Interviewer: The target is the gammaproteobacterial nicotinamide-nucleotide amidohydrolase PncC: MSFKQEMTLTAGSVSQLLLRKNWQLVTAESCTGGLIGAVCTDLSGSSAWFFGGVISYANEAKERGLGVNPDTLKTYGAVSEQTVEQMCAGALRLGGDVAIAVSGVAGPSGGTQDKPVGCVYIGWQVKGKSPQVQRFQFAGNREAIREATVLAALDGLIERLTADEK

The starting binder is a nanobody: EVQLLESGGGLVQPGGSLRLSCAASGFTFRYFAMSWVRQAPGKGPEWVSGIGGEDGRTYYADSVKGRFTISRDNSKNTLYLQMNSLRAEDTAVYYCARGFPVIIGVGSDYRGQGTLVTVSS

Structure prediction before any mutation:
């Protein structure tokens, strides 16, 4: 059960950071299907730092649930920097102080040459600030890609929230 | 940029002990969970142990529980692994890793070069 232990370690670090800031995390999940929220809420006491989130798997769920512009989805696709930026903004309208958004190709099908299986965009946005987005290329099967996405999202949150404390 | 440098590996007889060190730089060490991962010849990576950032909670794979001890010194940006009662099956390259040690896609940027531990008569 090394994945569960790794998730507990990473989520634990996030929880301590957010509790110290008195902040809550909101999520917008696509390819992870709610796994980020599940990992966060597996920790007791998570209601103090985890606000909630939207699982926006279909394009219409991104539009209706997070306010993603249909033209953005048509022009750039669901797996794109532009879509993930809007997913972050949509999540923050729900609540919380910082958002994570993820959208990617978990496979085994659905990849293109430009965005192959394992291509995942992850976004982070602090309320009132500009979003930051990073593109990842994860290897492995569907489960491995989804798991890597959760860990990269949580690690990236810590990095971005602590960069100024060096 | 994230840099992790392992040291302390070597050749040891069964039942012996080694202490591994990992010097970390390029990130705010105290906030990140850290792990040790090992890879035996011809095998995939195996997570060995992990330690929380500020809370210091420790976790161990069943194969090493009771024999290995993970620790960290946040003032020195250093991660440690004390390995006691070593067995031949502990022979592997040991890697220090930030956060998520066996998940591919972020591995080489968040993992050191490794230090070889050989347990042999």
């Amino acid at each position: 059960m090394s994945f569960k232990q790794e998730m507990t370690l990473t989520a634990g670090s996030v929880s301590q950071l957010l509790l110290r800031k008195n902040w809550q995390l909101v999520t917008a999940e696509s390819c992870t299907g709610g796994l980020i929220g599940a990992v966060c809420t597996d920790l007791s006491g998570s209601s103090a730092w985890f606000f909630g989130g939207v699982i926006s798997y279909a394009n219409e769920a991104k539009e209706r649930g997070l306010g993603v512009n249909p033209d953005t989805l048509k022009t750039y696709g669901a797996v794109s920097e532009q879509t993930v930026e809007q997913m972050c903004a949509g999540a923050l309208r729900l609540g919380g102080d910082v958002a994570i958004a993820v959208s990617g190709v978990a496979g085994p099908s659905g990849g293109t040459q430009d965005k192959p299986v394992g291509c995942v965009y992850i976004g982070w946005q602090v309320k009132g600030k500009s979003p930051q987005v990073q593109r990842f290329q994860f290897a492995g099967n569907r489960e491995a890609i989804r798991e890597a996405t959760v860990l990269a999202a949580l690690d990236g949150l810590i990095e971005r929230l602590t960069a100024d404390e060096k | 940029e994230v840099q992790l440098l392992e040291s302390g590996g070597g050749l040891v007889q069964p039942g012996g002990s080694l202490r591994l060190s990992c010097a970390a730089s390029g990130f705010t060490f105290r906030y990140f969970a850290m792990s040790w991962v090992r890879q035996a010849p011809g095998k995939g990576p195996e997570w060995v142990s992990g330690i929380g950032g500020e809370d210091g909670r420790t976790y161990y794979a069943d194969s090493v529980k009771g024999r290995f001890t993970i620790s960290r010194d946040n003032s020195k940006n250093t991660l440690y692994l004390q390995m006691n009662s070593l067995r031949a099956e502990d022979t592997a390259v040991y890697y220090c890793a930030r956060g998520f040690p066996v998940i591919i896609g972020v591995g080489s940027d968040y993992r050191g070069q490794g230090t070889l531990v050989t347990v042999s008569s």

With each chain numbered sequentially, where do they meet?

Designer: All structures and outcomes here are computed predictions, and none has been measured. The site is mostly helical. The binder's CDR1 loop lies across the target's Leu17, Ile158 and Thr162, CDR2 sits by Leu9, and CDR3 reaches Leu151, Asp155 and Glu159.

Interviewer: What happens with the binder mutations D55T and I104L?

Designer: Asp55 in CDR2 grazes target Gln16, and Ile104 in CDR3 brushes Phe138 and Ala148. The variant is far inferior to the start by the score, with no reliable placement on the target. Such light contacts don't explain the drop.

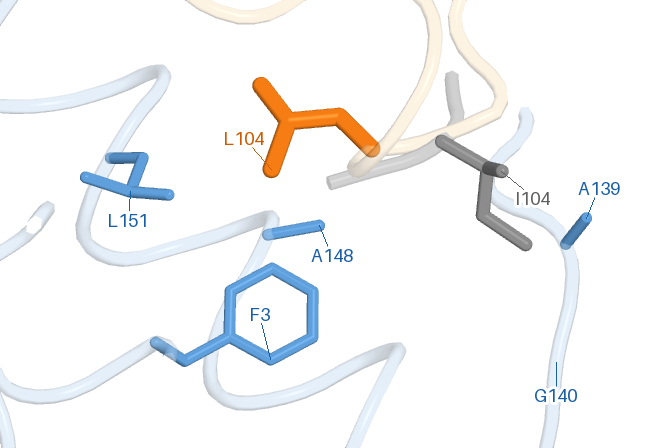
I104L near target Ala139, Ala148 and Leu151, with the old side chain gray, the new one orange and target residues blue. Dashes in these pictures mark polar contacts in a single prediction; a bond that most other predictions lack is treated as absent in the text.

Interviewer: And T28H with Y31N, in CDR1?

Designer: Thr28 hydrogen-bonds to the backbone of target Thr162. Tyr31 rests against Leu17, Arg20, Thr162 and Glu165, hydrogen-bonding to both charged residues. This step is also far inferior, and its pose is uncertain. Asparagine probably cannot fill the ring's space, though His28 may contribute.

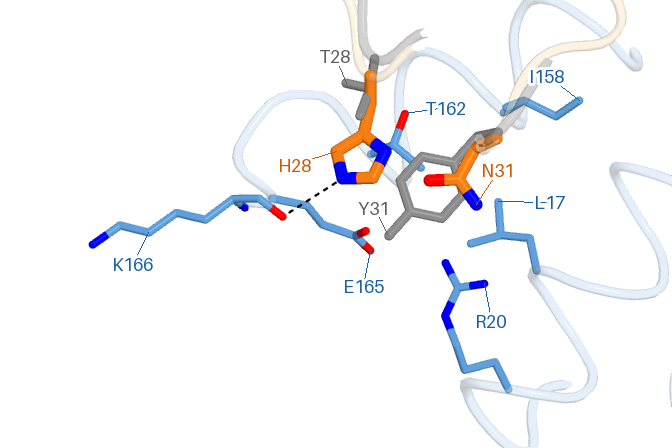
Y31N and T28H beside target Leu17, Arg20, Thr162 and Glu165.

Interviewer: What about G52W and E54S, in CDR2?

Designer: Gly52 skims target Leu9, while Glu54 lightly meets Gln16 and Arg20. By the score, the result is far inferior. No convincing complex emerges, perhaps because tryptophan needs much more room than glycine leaves.

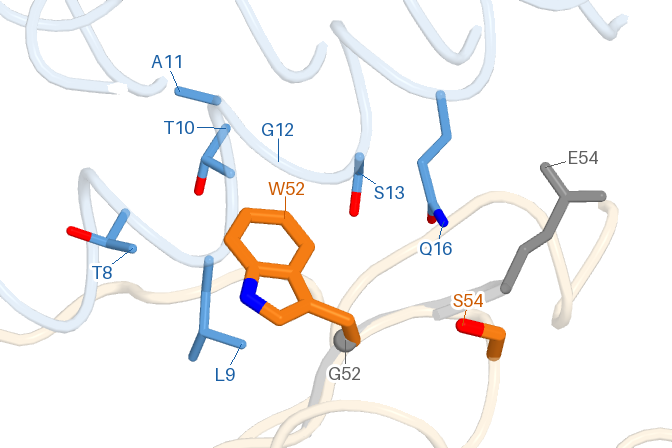
G52W and E54S laid onto the earlier pose, near target Leu9, Gly12, Ser13 and Gln16.

Interviewer: How does E54T with F100K fare?

Designer: Glu54 has those same light contacts, and Phe100 in CDR3 leans on target Leu151. The pair is inferior. Thr54 meets Ser13 and hydrogen-bonds to Gln16, and Lys100 forms a salt bridge with Glu6, but these polar gains may not repay the lost hydrophobic contact.

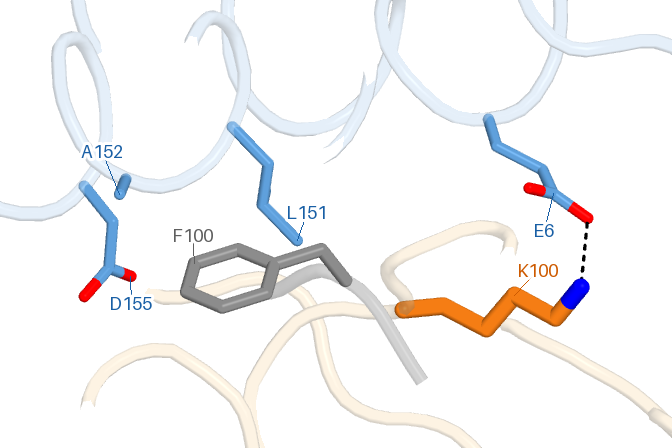
F100K with target Glu6, Leu151 and Asp155.

Interviewer: And R98N with F100W?

Designer: Arg98 in CDR3 forms salt bridges with target Asp155 and Glu159, near Phe100's contact with Leu151. The score rates this inferior. Asn98 finds no lasting partner, Trp100 only grazes Leu151, and binder Thr28 loses its hydrogen bond. The acidic patch probably favors a positive charge.

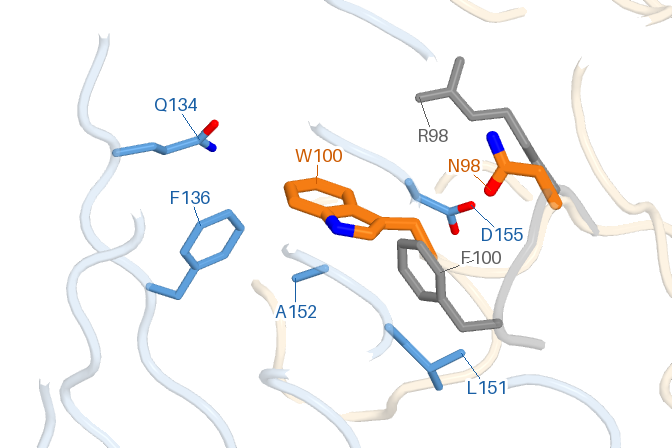
F100W and R98N, with the old binder laid onto the new pose, near target Phe136, Leu151 and Asp155.

Interviewer: What do D55Y and Y110R do?

Designer: Asp55 sits at the edge of target Gln16, and Tyr110 in CDR3 just reaches Asp155. The variant proves far inferior and cannot be placed with confidence. The contacts offer no clear cause.

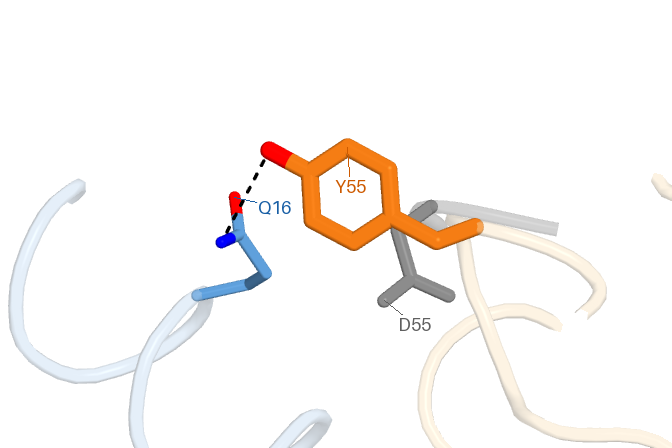
D55Y beside target Gln16.

Interviewer: What about T28A with I51V?

Designer: Thr28 has its bond to target Thr162, and Ile51 in CDR2 brushes Leu9. This step is superior by the score and becomes the running best. Ala28 settles against Glu165, Val51 still brushes Leu9, and binder Tyr31 loses its bond to Arg20. Those two hydrogen bonds seem dispensable, though neither mutation can take sole credit.

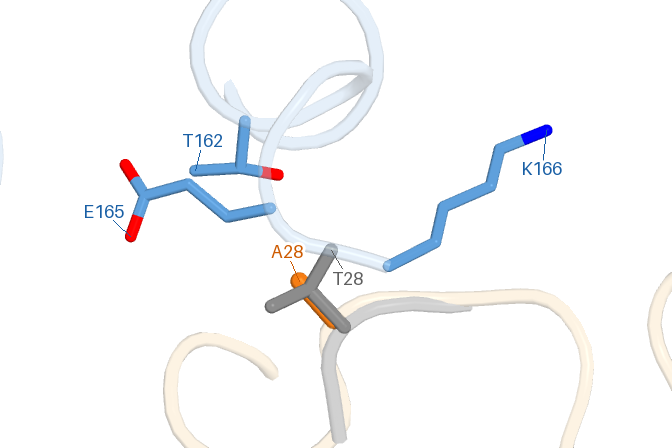
T28A with target Thr162, Glu165 and Lys166.

Interviewer: From there, F32V and Y59N?

Designer: Phe32 in CDR1 covers target Asp155, Ile158 and Glu159, while Tyr59 in CDR2 lies against Gln5 and Leu9. The result is inferior to the running best. Val32 only skims the surface, and Asn59 keeps Gln5 but loses Leu9. Contacts shift elsewhere too, but the smaller side chains probably leave gaps.

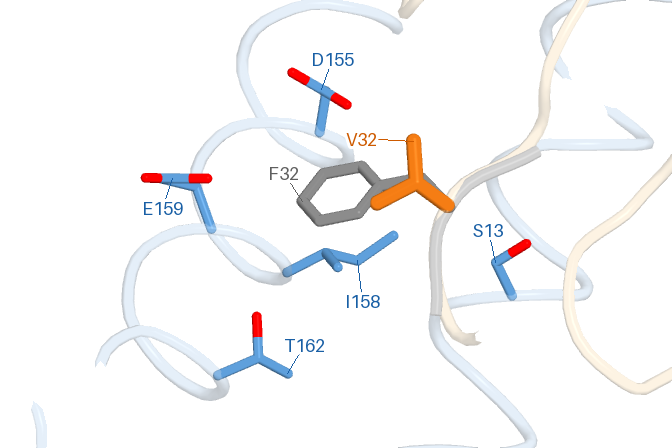
F32V facing target Asp155, Ile158 and Glu159.

Interviewer: And A28P with F32Y?

Designer: Ala28 touches target Glu165, and Phe32 occupies that patch around Ile158. This one comes out far inferior. Pro28 retains its contact. Tyr32 keeps Ile158 and hydrogen-bonds to the Glu159 backbone, while binder Arg98 loses its bridge to Glu159. The added hydroxyl may displace the ring, or proline may constrain the loop.

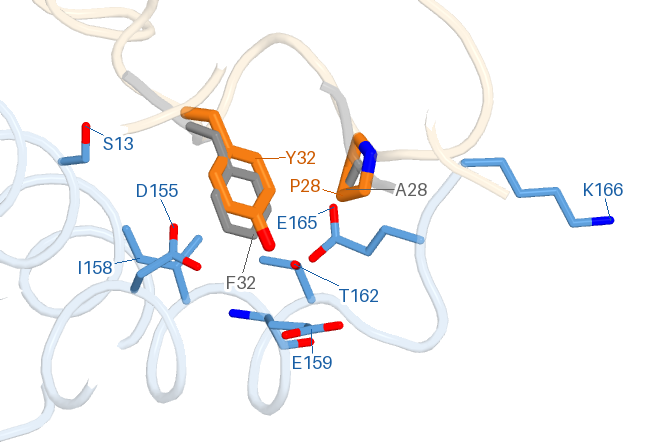
F32Y and A28P near target Ile158, Glu159 and Glu165.

Interviewer: How about Y31F with V102E?

Designer: Tyr31 contacts target Leu17, Thr162 and Glu165, hydrogen-bonding to the last; Val102 in CDR3 has no stable partner. By the score, the pair is inferior. Phe31 gains a backbone bond to Ser13 but loses Leu17 and the Glu165 bond, and Glu102 approaches target Glu6. Both the missing hydroxyl and charge repulsion could matter.

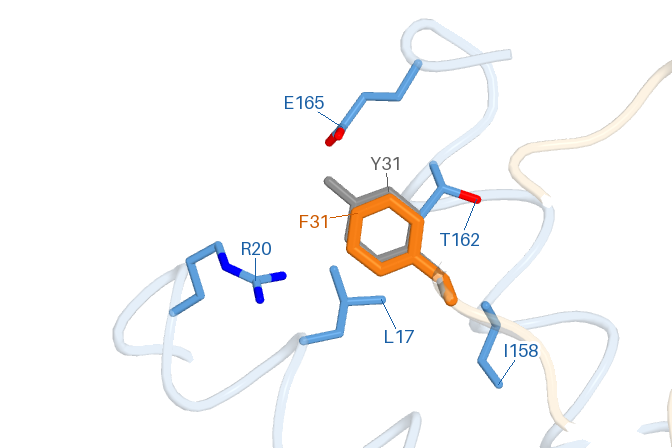
Y31F among target Leu17, Thr162 and Glu165.

Interviewer: What comes of Y59W and F100M?

Designer: Tyr59 spans target Gln5 and Leu9, and in the running best Phe100 just grazes Met1 and Glu6. The step is inferior. Met100 reaches Leu151, but Trp59 holds only Leu9, so the larger ring may fit that helix less well.

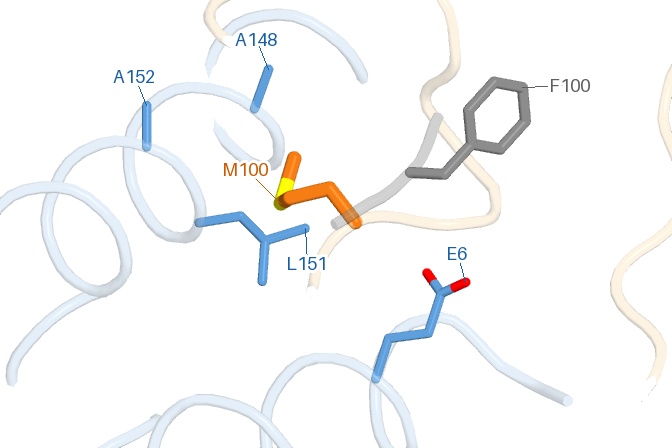
F100M near target Glu6 and Leu151.

Interviewer: And V51L with G53S?

Designer: Both lie in CDR2, Val51 lightly touching target Leu9 and Gly53 skimming Ser13. The variant is superior by the score, so both mutations carry forward. Ser53 hydrogen-bonds to Ser13 and Gln16, Leu51 stays marginal, and binder Arg57 now rests on Thr8 and Leu9. A small hydroxyl plausibly suits this polar spot, though its effect isn't isolated.

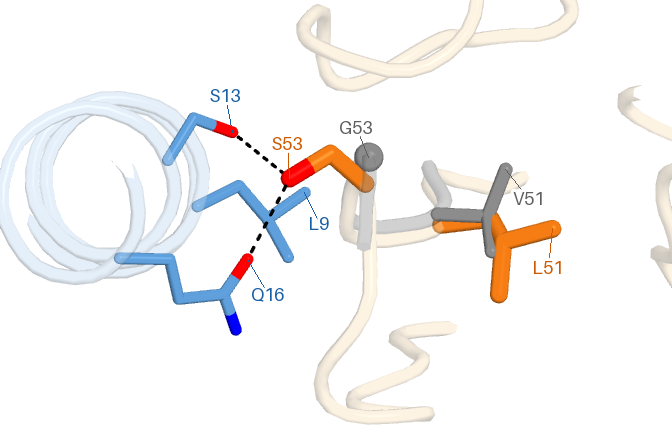
G53S and V51L with target Leu9, Ser13 and Gln16.

Interviewer: What about F32Y with G105E?

Designer: Phe32 still covers target Asp155, Ile158 and Glu159, and Gly105 in CDR3 brushes Ala139. The outcome is far inferior to the new running best, without a dependable pose. Suspicion again falls on the hydroxyl at 32, although replacing a flexible glycine could also hurt.

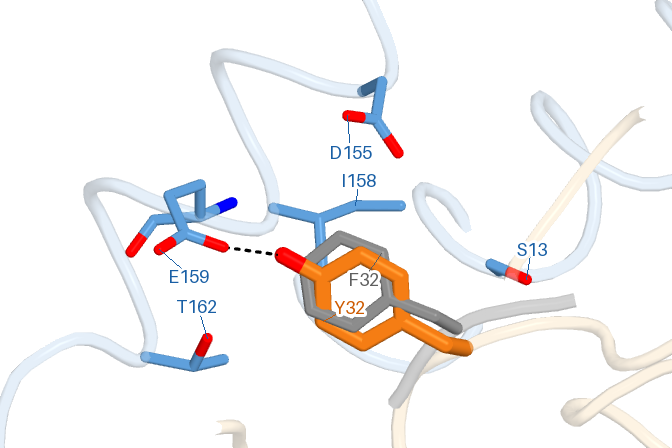
F32Y beside target Asp155, Ile158 and Glu159.

Interviewer: How do G26D and E54Y fare?

Designer: Gly26 in CDR1 grazes target Lys166. Glu54 now makes a backbone hydrogen bond to Gln16 and a salt bridge with Arg20. The score rates the pair far inferior. Asp26 remains peripheral, and Tyr54 lies against Gly12 and Gln16 without the bridge. Binder Ser53 loses its Gln16 bond and Arg57 its packing, suggesting that the ring unsettles CDR2.

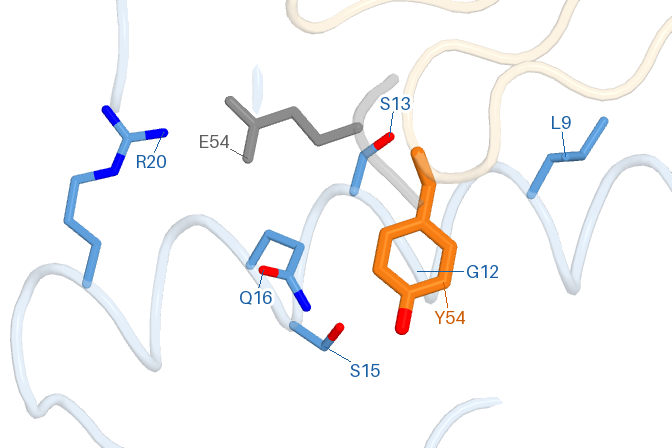
E54Y near target Gly12, Gln16 and Arg20.

Interviewer: And L51I with G99L?

Designer: Leu51 skims target Leu9, and Gly99 in CDR3 has no consistent contact. They come out about level by the score, so the running best stays. Ile51 also skims Leu9, while Leu99 meets Leu151 and Asp155. The contacts don't explain why that added packing brings no gain.

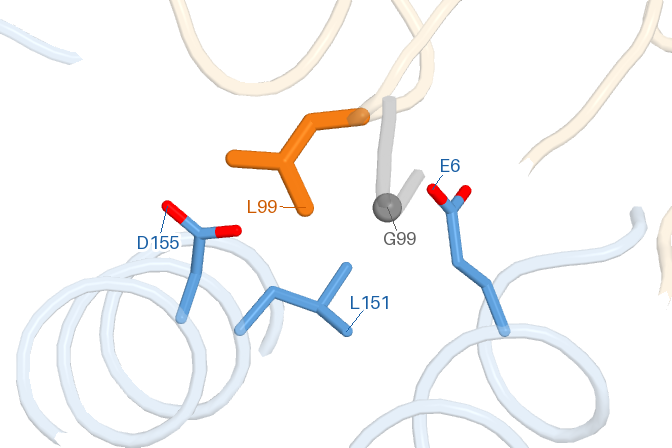
G99L with target Glu6, Leu151 and Asp155.

Interviewer: What happens with Y31F and G52Y?

Designer: Tyr31 holds target Leu17, Thr162 and Glu165, and Gly52 lightly meets Leu9. This step is far inferior. Phe31 again loses Leu17 and the Glu165 bond. Tyr52 contacts Leu9 and bonds to the backbone of Gly12 and Ser13, but binder Ala33, Ser53 and Arg57 each lose a contact. Bulk at 52 may push its neighbors away.

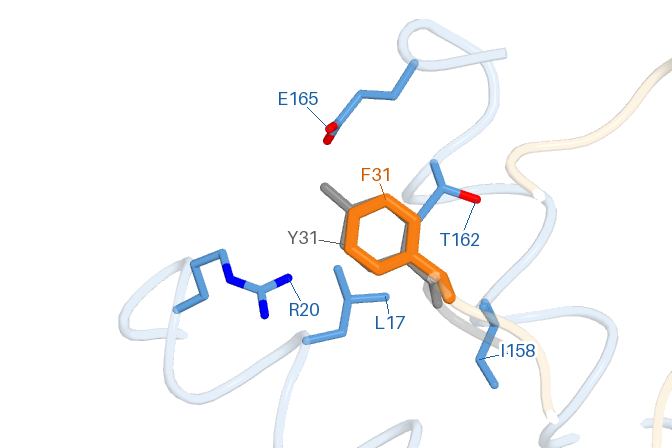
Y31F beside target Leu17, Thr162 and Glu165.

Interviewer: Which design is best overall?

Designer: The one carrying T28A, I51L and G53S, which is far superior to the start by the score and has a confidently predicted interface: EVQLLESGGGLVQPGGSLRLSCAASGFAFRYFAMSWVRQAPGKGPEWVSGLGSEDGRTYYADSVKGRFTISRDNSKNTLYLQMNSLRAEDTAVYYCARGFPVIIGVGSDYRGQGTLVTVSS

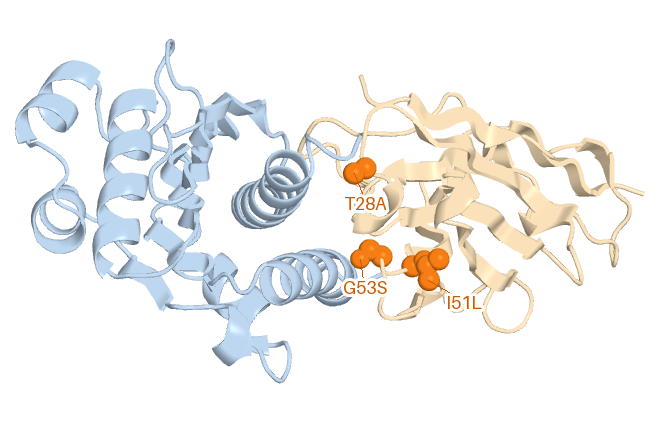
The final complex, with the target pale blue, the binder pale orange and side chains that differ from the start as orange spheres.

Interviewer: So what does this target want from a binder?

Designer: The predictions favor aromatic rings against its helices: binder Tyr31 on target Leu17 and Thr162 with a bond to Glu165, Phe32 over Ile158, and Tyr59 along Gln5 and Leu9. They favor complementary charges, with binder Arg98 facing Asp155 and Glu159, and Glu54 facing Arg20. Small residues suit the binder's 28 and 53, alanine and a hydrogen-bonding serine respectively, while 51 appears to accept several aliphatic side chains.

They disfavor bulky rings at 52 or 54, removing the hydroxyl at 31, adding one at 32, replacing Phe100 or Asp55, and placing an acid near target Glu6. Because the mutations come in pairs, each single-position preference remains an inference.